Substitutions in a minibinder against a VOC domain-containing protein

The starting design is an 85-residue minibinder that sets two helices and a loop against a VOC domain-containing protein.

Target sequence: MKARIELTSVFVDDQAKAEAFYTEKLGFVVKNDVPTGPFRWLTVVSGDVPDGPELLLEPNEHPAAQAYQAALVADGIPCASFKVDDVRVACAELVAAGVAVVSEPMESGPVTVAVIDDTCGNFIQLVSDN

Starting design: SAFERFAKRNLKRIAADIKKTGKLPTSDGKVLDLDKDREEMFEYLKTIFSHIDPDLGDDFEAEVKRRGASSPEELADVILEVANR

The predicted pose of the binder on its target:
Amino acid sequence: MKARIELTSVFVDDQAKAEAFYTEKLGFVVKNDVPTGPFRWLTVVSGDVPDGPELLLEPNEHPAAQAYQAALVADGIPCASFKVDDVRVACAELVAAGVAVVSEPMESGPVTVAVIDDTCGNFIQLVSDN
Amino acid sequence: SAFERFAKRNLKRIAADIKKTGKLPTSDGKVLDLDKDREEMFEYLKTIFSHIDPDLGDDFEAEVKRRGASSPEELADVILEVANR
């Protein structure tokens, strides 16, 4: 068997807010946006890879999802890790844009990592190669 | 498909909400009411089914017409039946 990641998700507390953050702050682009009642089938991709893995901005309506997000944030655990070209540059841009950097860029062997608050109930790790 | 599973889960929630309240909140903030917005509500639901499969959209429309779907309970039952096909 050779599975590949085609779609994964992050839970979000408000899809419109999440869309704005993930597109305007993190540079993702919307791929799908289909209304399905109170929620949208709302997915994003990296603009450089339009046919690559999709990230579903998934409603956190289920109480278990809310408890999960709260527990991870309370323990400082990011729910996802995204690669960027340069974490230090990215964090400087994000700070200038009003985004909270929860853990400043730090070298960890072959990579530099930081943690940001996505304002949607999650901490997100950013990583770049040294 | 992941979209089909997502949409069918939301349709089942919609059925429960309609059964309880006669209302359908939409993602743009509008709340459709079975008594006031009947035709718009039916077309909105048909569109959701059609995004999954055009045959499901047609099935929903046919079942609403056949059964009359005049009460919240009847409409919820139609939604659940078609969502499980």

The binder's first helix lays F3 and F6 against the target strands that carry T36 and W41, while its R9 and R13 form salt bridges with target E58 and E61. Binder N10 hydrogen-bonds to target T36, and binder S27 and Y44 to the backbone of target G37, in a loop.

All structures and outcomes here are computed from models of the interface, not measured. Each mutant is compared with the baseline, the best design so far.

Q: Binder I14, in the first helix, rests against target P38. Is predicted binding gained or reduced with I14L?

A: Reduced. Leucine touches target G37 as well as P38, so lost contact is not the explanation. Its different branching may fit less comfortably beside this loop.

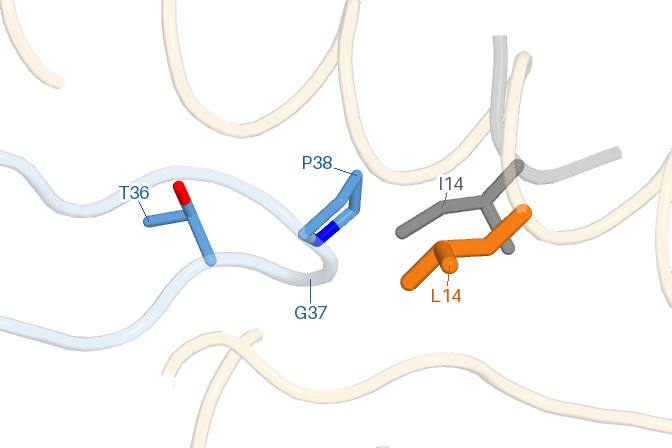
I14L is shown with the old side chain in gray, the new one in orange, and target T36, G37 and P38 in blue. Only one of the repeated predictions is pictured each time, with dashes for its possible hydrogen bonds; the text counts only contacts that most of the models share.

Q: Binder L24, on a strand, only grazes target G37. Can you tell me whether L24E improves the predicted affinity?

A: No, predicted affinity drops sharply, and the binder can no longer be placed reliably on the target. Leucine may support the binder's own fold in a way that a charged glutamate cannot.

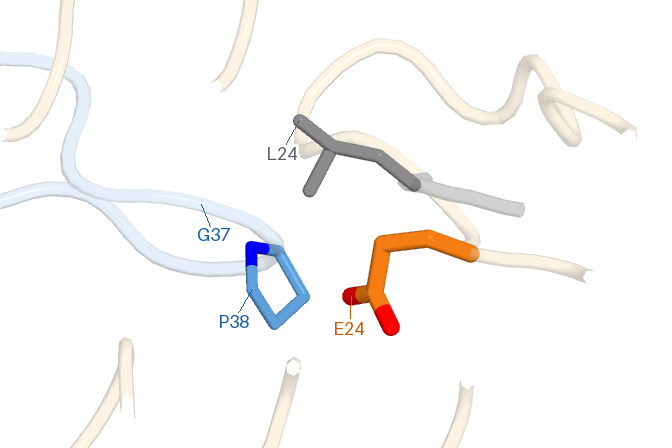
L24E is shown near target G37 and P38.

Q: Binder F6, in the first helix, nestles among target T36, R40, W41 and P59. Is modelled binding diminished in the F6D mutant?

A: Yes, greatly diminished in the model, which yields no trustworthy arrangement of the complex. A short, charged aspartate is probably a poor replacement for a broad nonpolar ring, even with target R40 nearby.

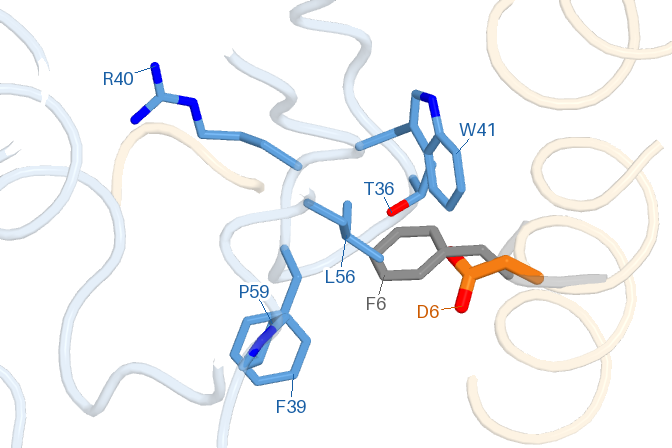
F6D is shown among target T36, R40, W41 and P59.

Q: Binder F3, early in the first helix, contacts target V34, T36 and W41. Is the F3Q mutant predicted to bind more strongly than the baseline?

A: No, it is predicted to be far weaker. Glutamine keeps only the W41 contact, and its polar amide seems ill suited to this largely nonpolar patch.

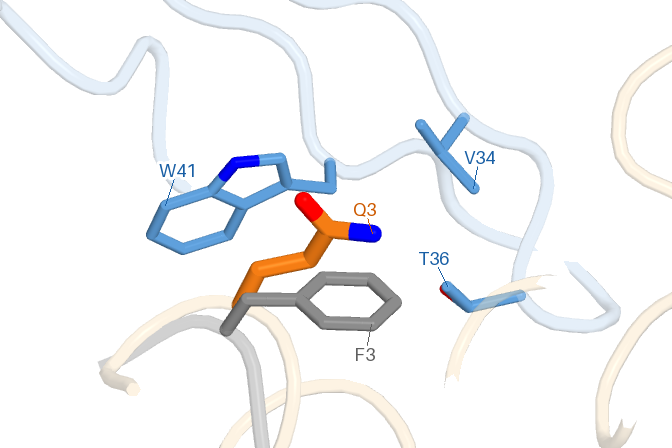
F3Q is shown with target V34, T36 and W41.

Q: Take the same binder F3, spanning target V34, T36 and W41. Is computed binding gained or reduced with F3M?

A: Reduced. Methionine also reaches only W41, although binder A7 now meets target T36. A nonpolar chain appears to cost less than glutamine does, but it lacks the ring's flat face.

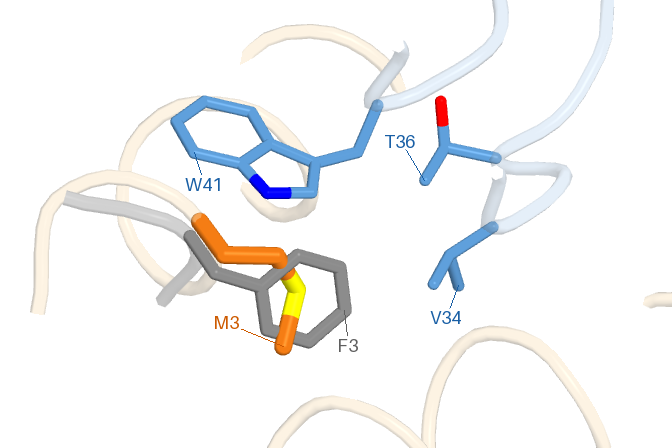
F3M is shown beside target V34, T36 and W41.

Q: Would you expect F3L, again replacing the ring that lies against target V34, T36 and W41, to improve affinity?

A: No, predicted affinity drops. Leucine retains W41 alone, and a new hydrogen bond from binder N10 to the target T36 backbone does not compensate. Together, the substitutions at F3 suggest that shape matters here as well as hydrophobicity.

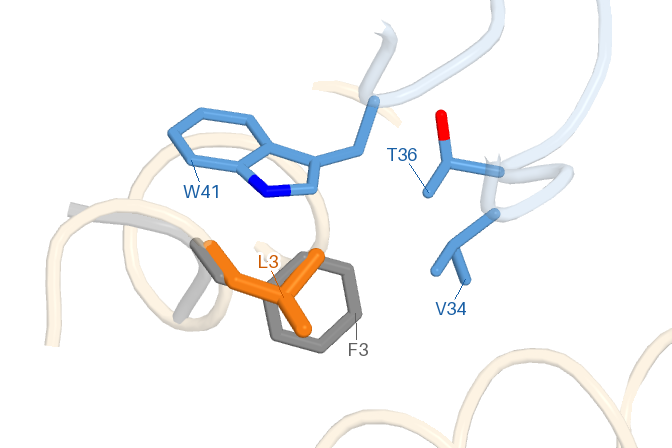
F3L is shown against target V34, T36 and W41.

Q: Binder A7, in the first helix, just brushes target T36. Is predicted binding diminished in the A7R mutant?

A: Yes, severely, and the binder's position on the target becomes uncertain. There is probably too little room for a long, charged arginine.

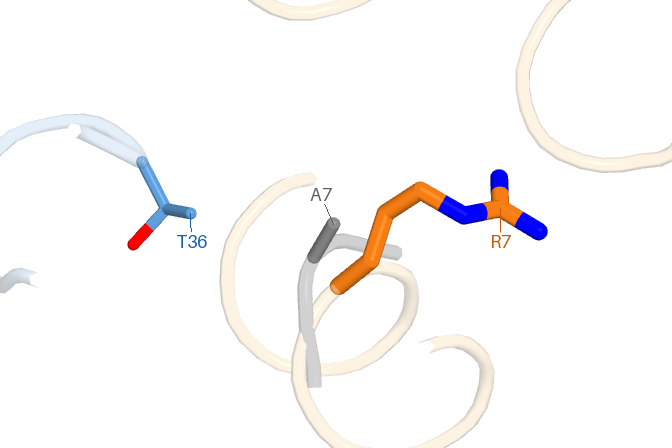
A7R is shown next to target T36.

Q: Return to binder F6, against target T36, R40, W41 and P59. Is the F6W mutant a stronger binder than the baseline in the model?

A: No, it is modelled as weaker. Tryptophan keeps all those neighbours and adds target F39, so the contacts do not explain the loss. The larger ring may sit with some strain.

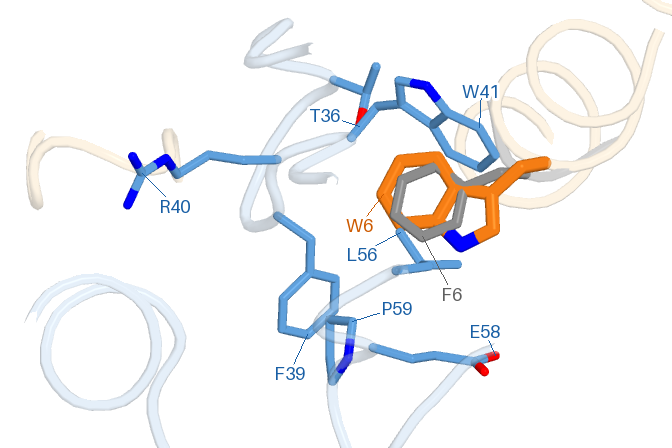
F6W is shown with target T36, F39, R40, W41 and P59.

Q: Binder I48, in the second helix, leans on target T36. Is predicted binding gained or reduced with I48S?

A: Greatly reduced. Serine leaves T36 and scarcely reaches target G37. Elsewhere, binder N10 bonds to the T36 backbone and binder P25 and H51 meet target P38 and P35, respectively, while binder S27 loses target R40. Serine may be too short to offer anything in place of isoleucine's packing.

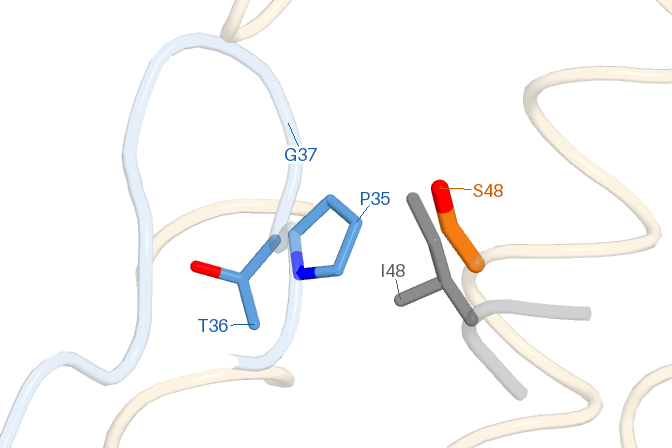
I48S is shown near target P35, T36 and G37.

Q: With binder I48 still against target T36, could you say whether I48N improves the computed affinity?

A: Yes, computed affinity improves, and I48N enters the baseline. Asparagine hydrogen-bonds to the target G37 backbone. Binder F6 gains target L56, binder A7 and N10 gain packing and a backbone hydrogen bond, respectively, with target T36, and binder S27 loses target R40. The amide plausibly has the reach that serine lacks to satisfy the loop's backbone.

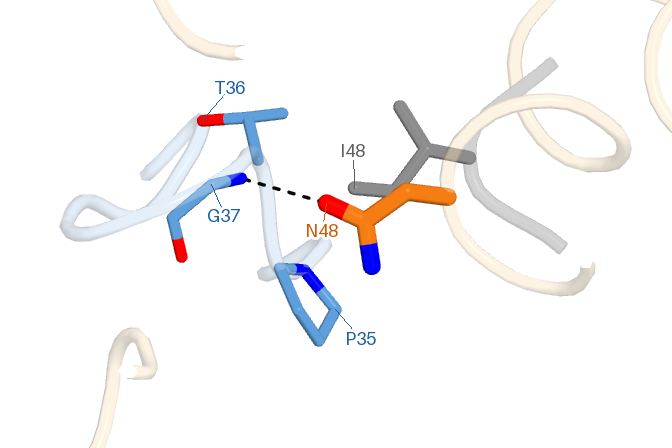
I48N is shown with target P35, T36 and G37.

Q: Binder P25, on the strand, sits against target P38. Is modelled binding diminished in the P25N mutant?

A: No, it is enhanced in the model, so P25N is carried forward. Asparagine only skims target G37 and P38, while binder N10 picks up target F39. These contacts offer little explanation, though removing proline may let the strand relax.

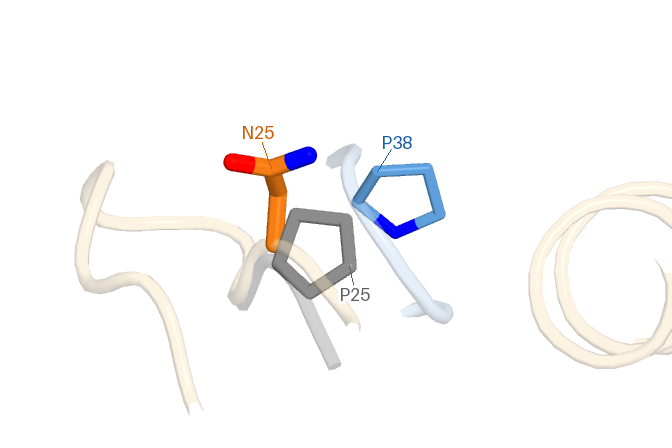
P25N is shown beside target P38.

Q: In this baseline, binder I14 touches target G37 and P38. Is the I14V mutant expected to be a stronger binder?

A: Yes, it is predicted to be stronger, and I14V joins I48N+P25N. Valine keeps only G37, while binder Y44 gains target P35 and binder N10 loses target F39. A smaller side chain may let the target loop settle more comfortably.

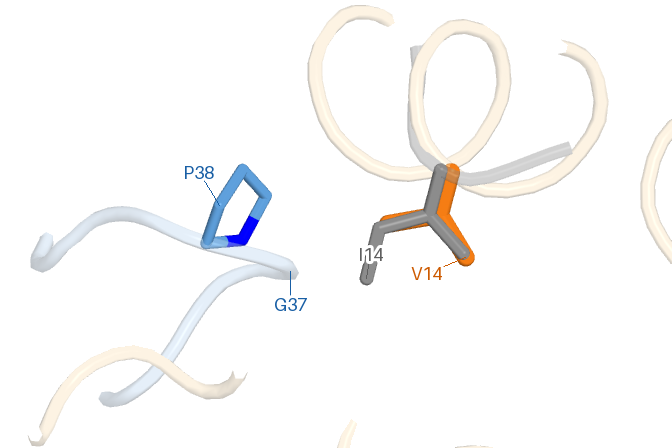
I14V is shown near target G37 and P38.

Q: Binder F6 still contacts target T36, R40, W41 and P59. On the present baseline, is predicted binding gained or reduced with F6D?

A: Reduced, again by a wide margin. Aspartate touches only W41. The improvements elsewhere apparently cannot make up for the missing ring.

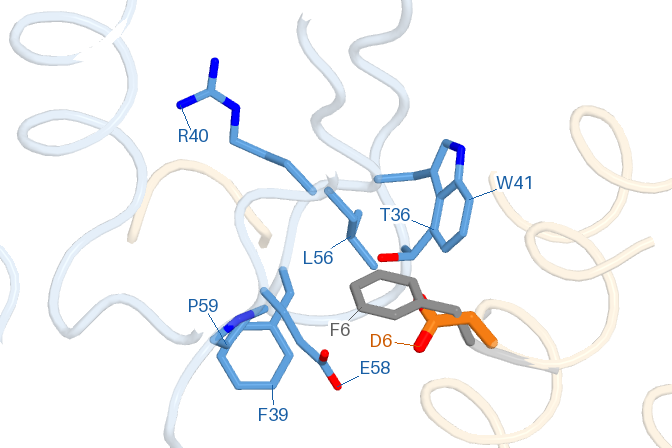
F6D is shown with target T36, R40, W41 and P59.

Q: Binder N48 hydrogen-bonds to the backbone of target G37. Can anyone tell me whether N48M improves the predicted affinity?

A: No, predicted affinity falls steeply. Methionine lies against target T36 and G37 without that bond, and binder A7, V14 and Y44 lose their respective contacts with target T36, G37 and P35. A well-placed polar group seems more useful here than nonpolar bulk.

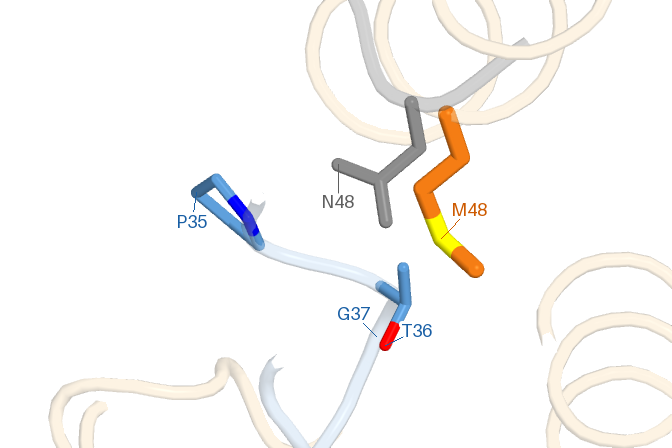
N48M is shown beside target P35, T36 and G37.

Q: Binder T26, on the strand, makes only glancing contact with target G37 and P38. Is computed binding diminished in the T26W mutant?

A: Yes, heavily. Tryptophan presses on target P35 and G37, and binder N48 gains a hydrogen bond to the P35 backbone. However, binder V14 loses G37, and binder S27 and Y44 lose P35. The bulky ring probably makes its contacts at its neighbours' expense.

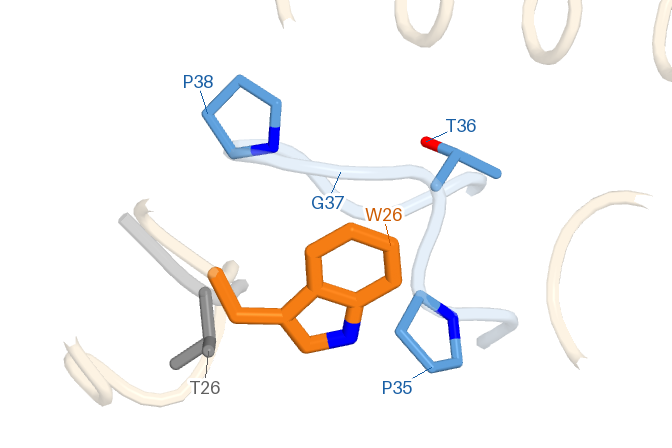
T26W is shown with target P35, T36, G37 and P38.

Q: Binder V14 rests on target G37. Is the V14F mutant predicted to bind more strongly than the baseline?

A: No, the prediction is for much weaker binding. Phenylalanine reaches target G37 and P38, but binder Y44 loses its packing against G37. Crowding would fit the whole series here, in which valine beats isoleucine while leucine and phenylalanine fall short.

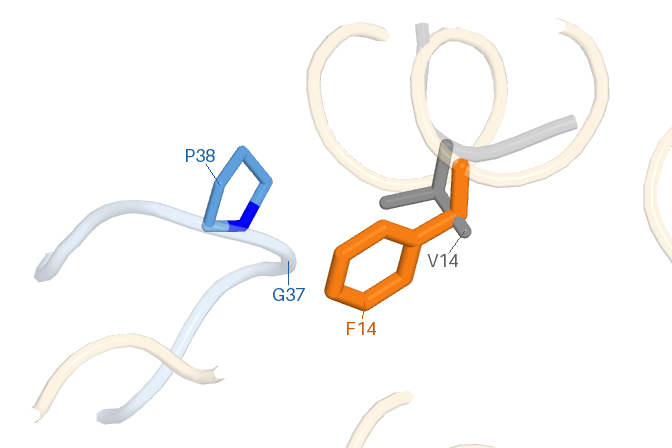
V14F is shown against target G37 and P38.

Q: Binder S27, in a loop, touches target P35 and F39 and shares a backbone-to-backbone hydrogen bond with target G37. Is modelled binding gained or reduced with S27M?

A: Sharply reduced. The backbone bond and the P35 contact survive, but methionine trades F39 for target R40. Binder F3 also loses target T36, and binder Y44 loses P35. The longer chain may nudge the binder out of position.

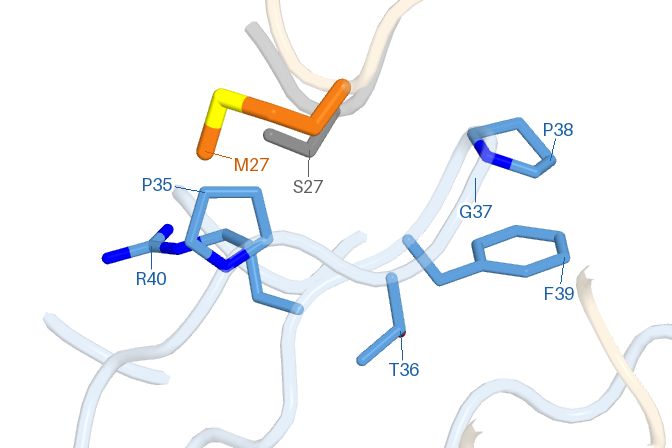
S27M is shown along target residues P35 through R40.

Q: Binder Y44, in the second helix, lies against target P35 and G37 and hydrogen-bonds to the G37 backbone. Would you tell me whether Y44A improves the expected affinity?

A: No, expected affinity drops a long way. Alanine makes no lasting contact with the target, and binder V14 loses G37 too. Tyrosine likely steadies the loop by combining a ring for packing with a hydroxyl for hydrogen bonding.

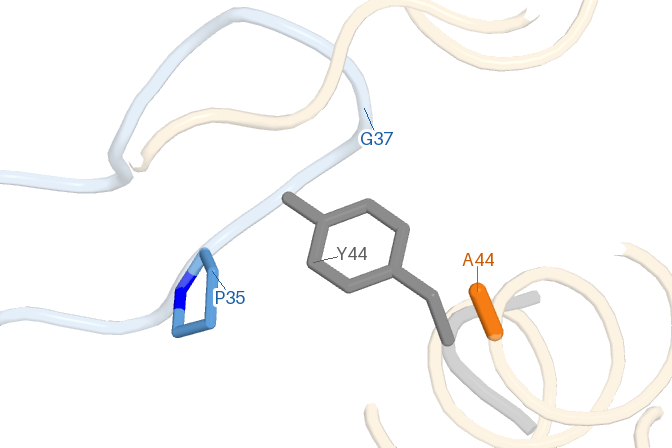
Y44A is shown near target P35 and G37.

The best design overall is I14V+P25N+I48N. It is predicted to bind far better than the starting design, and its interface is modelled with confidence.

Final design: SAFERFAKRNLKRVAADIKKTGKLNTSDGKVLDLDKDREEMFEYLKTNFSHIDPDLGDDFEAEVKRRGASSPEELADVILEVANR

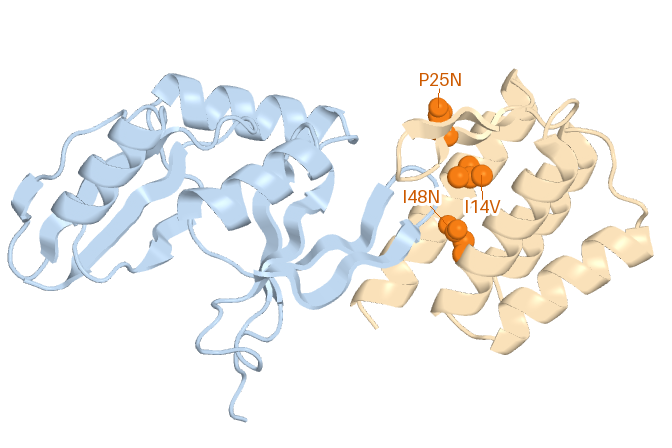
The whole final complex is shown with the target in pale blue, the binder in pale orange, and the side chains changed by I14V+P25N+I48N as orange spheres.

The predictions favor a binder that covers the target's nonpolar patch around W41 and hydrogen-bonds to the backbone at target G37. On the patch, phenylalanine at binder positions 3 and 6 outperforms every replacement tried. At G37, they favor tyrosine at binder position 44, asparagine at 48 and a small serine at 27, with a compact valine at 14 and asparagine over proline at 25. Binder N10, R13 and H51 also engage target T36, E61 and V34, respectively, though no substitution tests them.

The predictions argue against the charged substitutions tried at binder positions 6, 7 and 24, against added bulk at 14, 26 and 27, and against serine or methionine at 48. Touching more of this target is often no help, and a side chain that fits while leaving its neighbours in place appears to count for more.